Designing a minibinder against a DUF6705 domain-containing protein

The target was a DUF6705 domain-containing protein from Weeksellaceae.

Target sequence: MNLSINAQNTISLDQAYQYINGNEGIPDNVSYIKDINNKLNPFIGIWKGSYDNKVLEIKFEKKVNDGNSDLFWDRLYGRLLVKNSINGSVLLNSMNNNLTDTGVMIGSTFQRNTYMLNFVYKSECNDFGMVYIEKLNNNSITLYFNRNSDLIYDMSSQCPNYRDYNTLLPLRKITLTKQ

Starting binder sequence: KRREAMIQLKEIAKLVKDKGLTGFELISYLYANYSNEALRDISAIAKASDDEFDKRVYHAIKALI

Folding the sequences together gives this model.
């Protein structure tokens, strides 16, 4: 007998936030986390800005019903190009990466009007955490990065120049302009 | 291998318990430290477990991949 007769339960990205924030996780009877009001759509496209002697370009794409198991998501994926603005050197280029590759942002949930994406640059330097984006107007968004609590107590042996290490993405809110 | 995934699950679950990781912190940690292949293997073991912290790991993986 197949026990797959679930009440088909779709929840919003906002509702998913509540479950994840509460540490209880998405209920087993939920099969689809949907962008019910197309709140992700205004972020689709290419955005550019500057900070801390860097130029950031992000390309967001929306994947509808993304997943390959018992739970599917509407979510954004973000690819980025970060360059040093003084010498032009490339710090990260994930523009041609597969969606599962390092350097690609994987969307998660909405907290009110702020969308959260997972990001990893250098895990050995604790440079991983959540990117937060919010629509400011038709032509701009805000972005900031918040890294996780430091889970690695001795980073000096694994992280070159640990004392002077700065995260790739800004820990303060910056504005990106639609291209 | 199943044995490796079980060891990894217990390490992650202990970290969640000892550090009091939130759901988002756990998801970020998993994304930063484990391949999708490893996470699938860990998830399968965690899904079958009765342990509270293993269940938290399972739900975090489900929210990621």

Nothing was measured in a lab: the structures and outcomes were all computed predictions.

1. For Y29A+A32Q, the predicted verdict was a much poorer binder than the start, which remained the baseline. Binder Tyr29, in helix 2, had rested against target Leu151, whereas Ala29 only grazed Ile152. Gln32 kept alanine's contacts with target Val120 and Phe128 and added Ser123. Either removing an aromatic ring or pushing a polar amide against that hydrophobic patch could have been responsible.

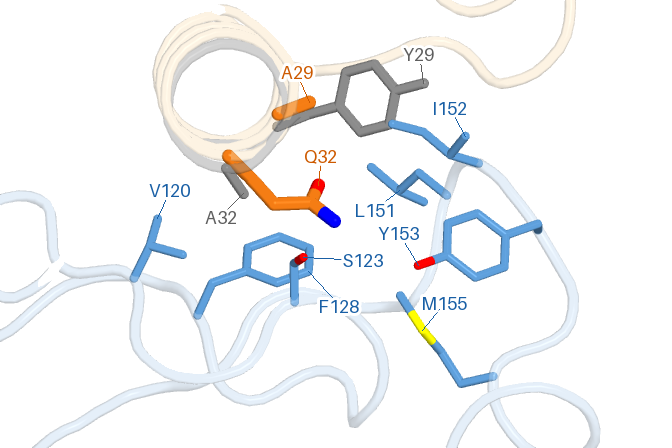
Y29A+A32Q near target Val120, Phe128 and Leu151, with old side chains gray, new ones orange and target residues blue. The close-ups each come from a single predicted structure, whose polar contacts are dashed; only those that persist from model to model count as bonds in the text.

2. With F24L+Y31N, predicted binding held about steady, and the baseline stayed. Binder Phe24, in helix 2, had nestled among target Tyr17, Ile20, Asn21 and Met116. Of these, Leu24 kept only Asn21, adding a backbone hydrogen bond to Asn148. Farther along the helix, Asn31 retained target Val120 but gave up tyrosine's packing against Ile106, Asn118 and Phe119 and its hydrogen bond to the Val104 backbone. The contacts did not explain why these losses cost so little.

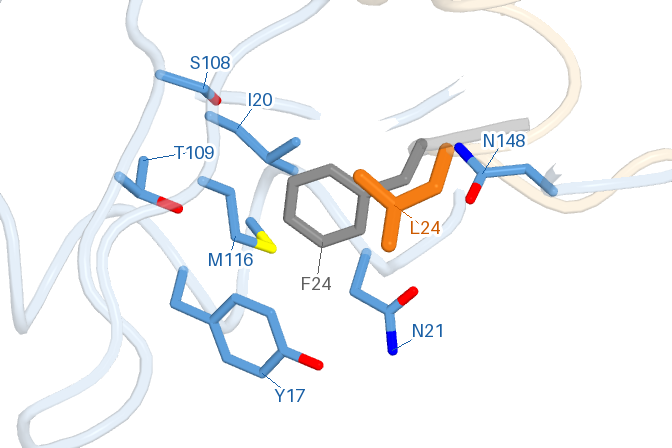
F24L beside target Tyr17, Ile20, Asn21 and Met116.

3. K19I+K47N made predicted binding much weaker and was dropped. Binder Lys19, in helix 1, had leaned on target Tyr153, and Lys47, in helix 3, had formed a salt bridge with target Asp70. Neutral asparagine could not supply that charge pairing, a plausible cause, but the variant could not be placed reliably enough to read its contacts.

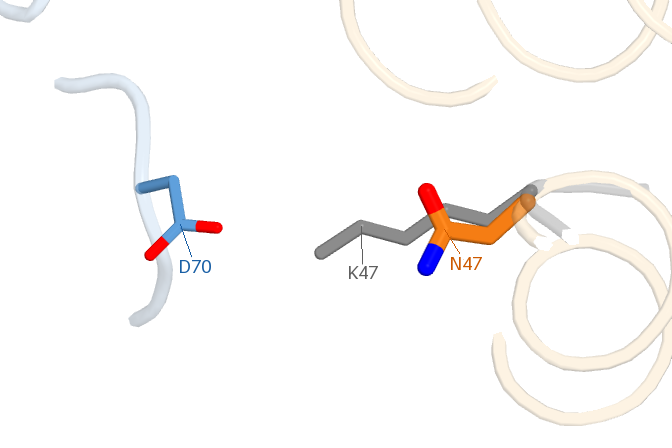
K47N near target Asp70, with the variant laid onto the earlier design's pose.

4. F24W+A63V was a probable impairment in the predictions and was not kept. Binder Trp24 left target Asn21 but reached Ser108, Thr109 and Met130. In helix 4, Val63 pressed against target Ile20 and Trp73, which alanine had only brushed, and the backbone hydrogen bond to target Arg75 passed from binder Leu64 to Val63. Both enlarged side chains met target Ile20, so the added bulk may have shifted the fit.

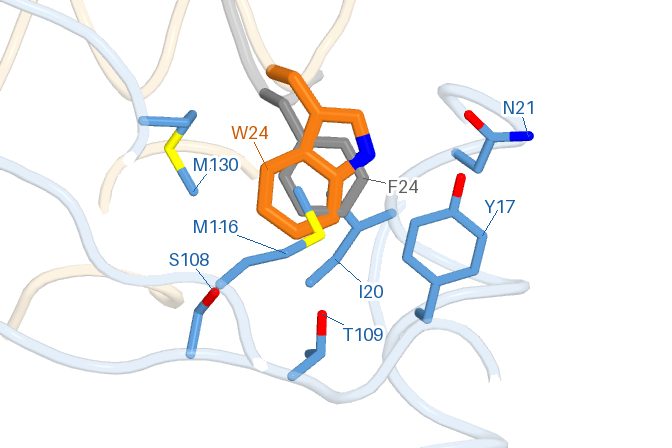
F24W among target Tyr17, Ile20, Ser108, Thr109 and Met130.

5. The modeled complex suggested that A63W+L64E loosened binding, so the baseline stood. Unlike alanine, binder Trp63 lay against target Ile26, Leu71 and Trp73 and hydrogen-bonded to the Ile26 backbone. Glu64 lost leucine's backbone bond to target Arg75 and formed no salt bridge in exchange. Binder Ser28 and Tyr31 also slipped off target Phe128 and Val120, respectively, suggesting that changes at the end of helix 4 had disturbed helix 2.

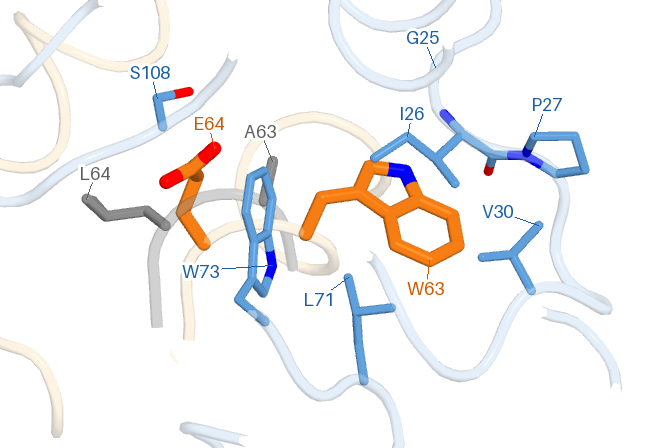
A63W+L64E near target Ile26, Leu71, Trp73 and Ser108.

6. The binder was given Y31N+N33H, and the predicted outcome was an improvement, making this the baseline. Asn31 again kept only target Val120 from tyrosine's contacts. Binder Asn33, in helix 2, had lacked a steady partner, but His33 set its ring against target Phe128 and hydrogen-bonded to Tyr153. Binder Leu15 also met target Ile152, and the Ala32 backbone bonded to target Ser123. Histidine, both aromatic and polar, plausibly suited this spot, although neither replacement was tested alone.

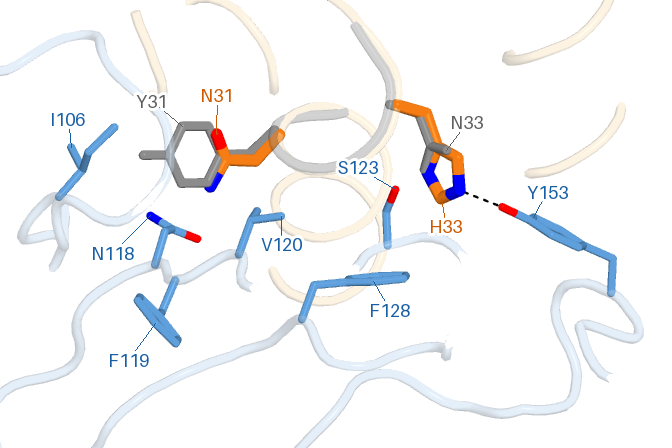
Y31N+N33H with target Ile106, Val120, Phe128 and Tyr153.

7. The computed verdict on L64M+I65V was an impaired binder, and it was set aside. The binder's terminal Leu64 and Ile65 had made backbone hydrogen bonds to target Arg75 and Asn68, respectively; Met64 and Val65 merely skimmed those partners. Even these conservative replacements may have changed how the backbone of the tail sat.

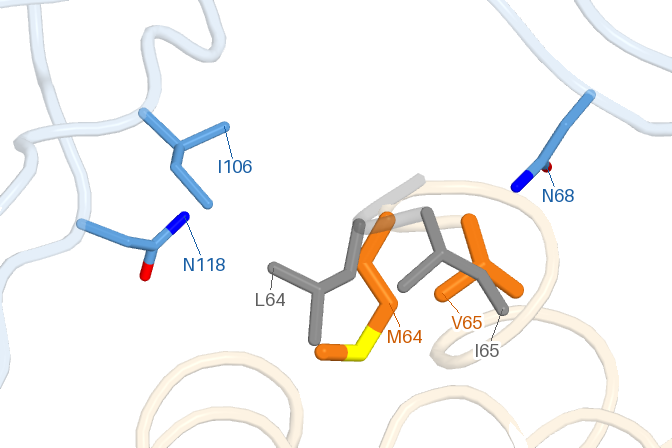
L64M+I65V near target Asn68, Ile106 and Asn118.

8. For L15V+F24W, predicted binding was lower, leaving the baseline in place. In binder helix 1, the shorter Val15 lost leucine's hold on target Ile152. Trp24 again traded target Asn21 for Ser108, Thr109 and Met130, while binder Ile27 came away from target Ile20. New hydrogen bonds, including some to target Asn148, apparently did not make up for the hydrophobic packing lost at positions 15 and 27.

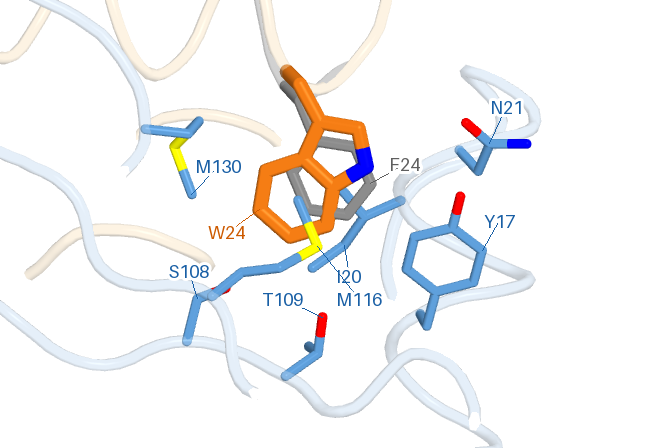
F24W with target Tyr17, Ile20, Met116 and Met130.

9. F24W+N36R made little difference to predicted binding and was not adopted. Binder Trp24 spread over the same wider patch as before. Arg36, in helix 3, settled against target Thr100, which asparagine had hardly reached, but the binder's Leu15 contact with target Ile152 and its Ala32 bond to Ser123 disappeared. Gains and losses may have cancelled.

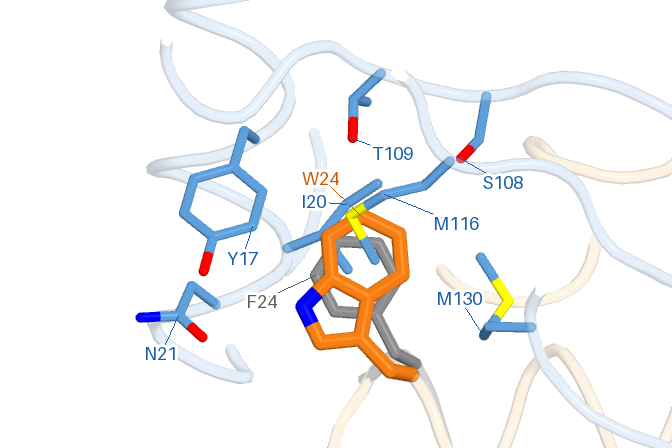
F24W beside target Ile20, Ser108, Thr109 and Met116.

10. S28G+R56Q was a probable improvement in the predictions and became the baseline. Binder Ser28, in helix 2, had sat against target Phe128, which Gly28 touched only lightly. In helix 4, Gln56 gave up arginine's contact with target Asn23. Meanwhile, binder Phe24 reached target Met130, and Glu25 gained a hydrogen bond to the target's Ser149 backbone. Removing the side chain at 28 may have let helix 2 settle closer, though R56Q could also have contributed.

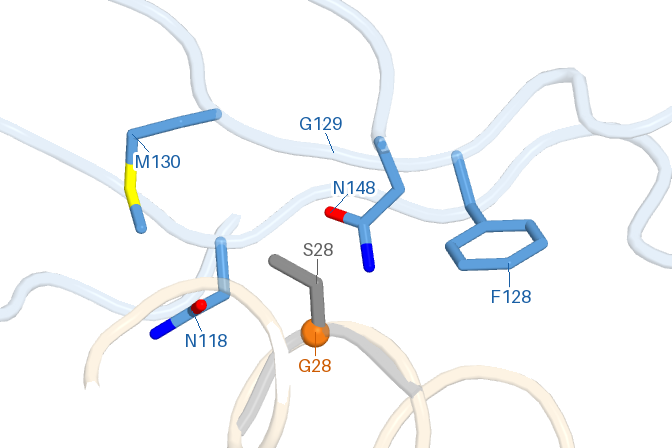
S28G facing target Asn118, Phe128, Met130 and Asn148.

11. The modeled complex suggested that F24W+E25Q bound less tightly than the baseline, which was retained. Binder Trp24 exchanged target Asn21 for Ser108 and Thr109, with Met130 now already within phenylalanine's reach. Gln25 kept its packing and backbone bond to target Asn148 but lost glutamate's side-chain bonds to Asn148 and the Ser149 backbone. A carboxylate accepts hydrogen bonds more strongly than an amide, which may have mattered here.

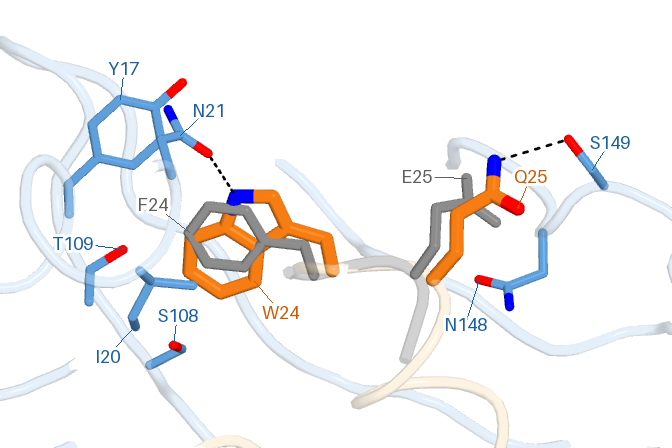
F24W+E25Q near target Tyr17, Ile20, Asn148 and Ser149.

12. The replacements F24Q+I27H brought a steep decline in predicted binding and were discarded. Binder Gln24 held only target Met130, losing Tyr17, Ile20, Asn21 and Met116. One turn along helix 2, His27 still met target Ile20, as isoleucine had. Both replacements put polar groups against a largely hydrophobic surface, probably a poor exchange for the original nonpolar packing.

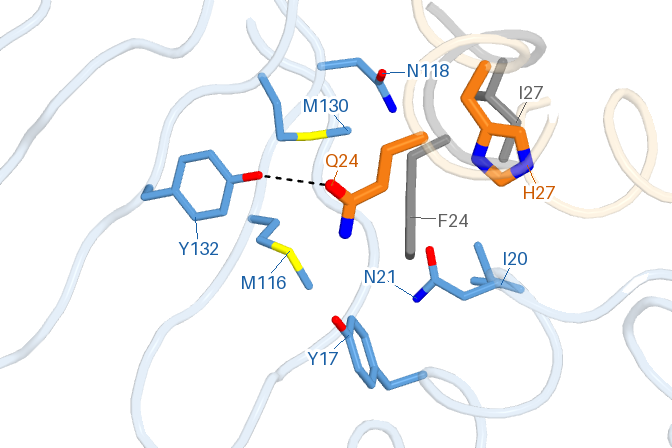
F24Q+I27H among target Tyr17, Ile20, Met116 and Met130.

13. For G28S+A63I, the predicted verdict was a poorer binder, and the baseline held. The restored binder Ser28 touched target Gly129. Ile63 packed against target Ile20, Ile26 and Trp73 and made a backbone bond to Arg75, well beyond alanine's light contacts. However, binder His59 lost its hydrogen bond to target Asp28, and Lys62 left target Asp70. Extra bulk at either site may have displaced helix 4.

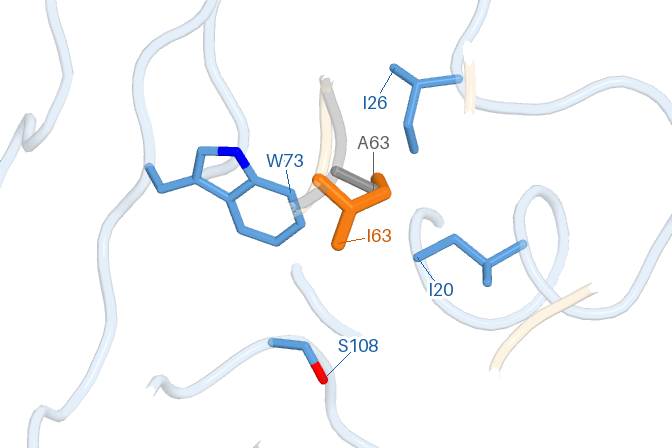
A63I beside target Ile20, Ile26 and Trp73.

14. With K19R+N36S, predicted binding was roughly steady, and neither replacement was carried forward. Binder Arg19 hydrogen-bonded to the backbone of target Leu151, which lysine had only grazed in the baseline. Ser36 made firmer contact with target Thr100 than asparagine had. These additions may have been too peripheral to matter.

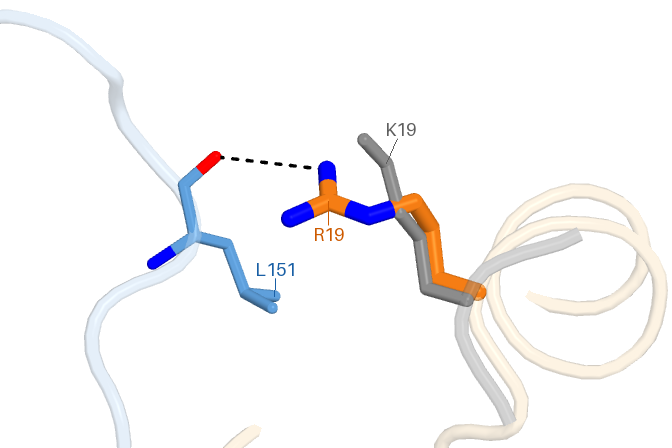
K19R next to target Leu151.

15. T22N+F24N made predicted binding far weaker and was rejected. Binder Thr22, in the loop before helix 2, had both packed against and hydrogen-bonded to target Asn23; Asn22 scarcely reached it. Small, polar Asn24 only skimmed the patch that phenylalanine had covered, and neighboring Glu25 lost its bond to target Ser149. As with Gln24, the loss of hydrophobic bulk was a likely contributor.

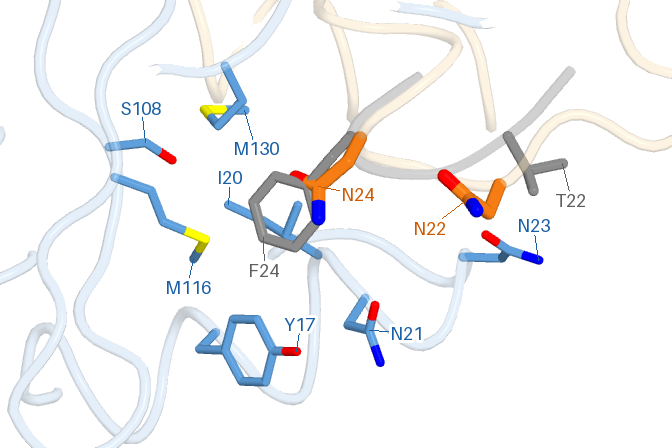
T22N+F24N near target Tyr17, Ile20, Asn23 and Met130.

16. Y29K+A32Y was predicted to be a severe impairment and was not kept. Binder Tyr29 had only brushed target Phe128 and Asn148 in the baseline, while Ala32 had fitted against Val120 and Phe128. No dependable arrangement emerged for the variant, so its contacts were unknown. Tyrosine may have been too large for position 32, as glutamine may have been earlier, but both trials also removed Tyr29.

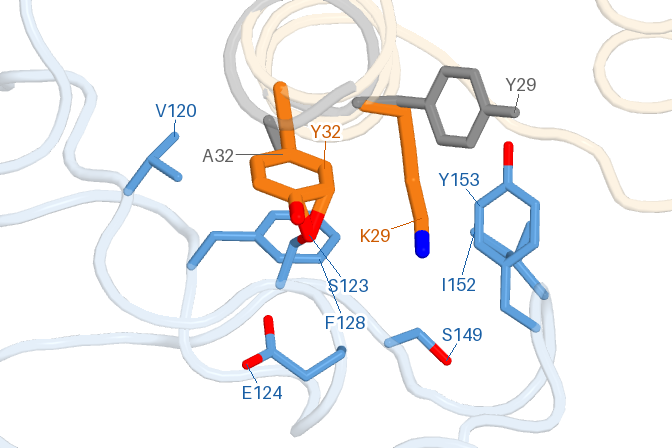
Y29K+A32Y with target Val120, Ser123, Phe128 and Ile152.

The best design came from trial 10 and carried S28G+Y31N+N33H+R56Q. Its predicted binding was far better than that of the start, and its interface was modeled with confidence.

Final binder sequence: KRREAMIQLKEIAKLVKDKGLTGFELIGYLNAHYSNEALRDISAIAKASDDEFDKQVYHAIKALI

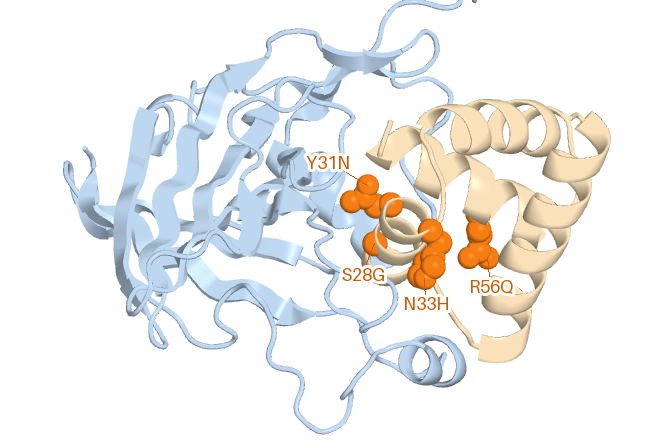
The final complex, with the target pale blue, the binder pale orange and side chains that differ from the start as orange spheres.

The predictions favored a hydrophobic anchor on binder helix 2: Phe24 against target Tyr17, Ile20, Asn21, Met116 and Met130, supported by binder Ile27. Variants with a polar amide at 24 fared much worse, while those with leucine or tryptophan at best broke even. The rest of that face did best with small residues, Gly28 and Ala32, near target Phe128, together with binder Asn31 on target Val120 and the His33 ring on Phe128.

Around this core, the predictions favored well-matched polar groups. Binder Thr22 bonded to target Asn23, and the Glu25 carboxylate to target Asn148 and Ser149. Binder Lys47 and Tyr58 engaged target Asp70, while His59 and Lys62 engaged target Asp28, the lysines supplying salt bridges. At the binder's tail, a small Ala63 and the Leu64 backbone bond to target Arg75 were preferred.

Because replacements came in pairs, these preferences remained inferences. The predictions argued against enlarging binder positions 32 or 63, replacing Tyr29, neutralizing Glu25 or Lys47, or altering the terminal Leu64 and Ile65. Larger side chains often gained local contacts without improving predicted binding, so what changed elsewhere on the interface deserved equal attention.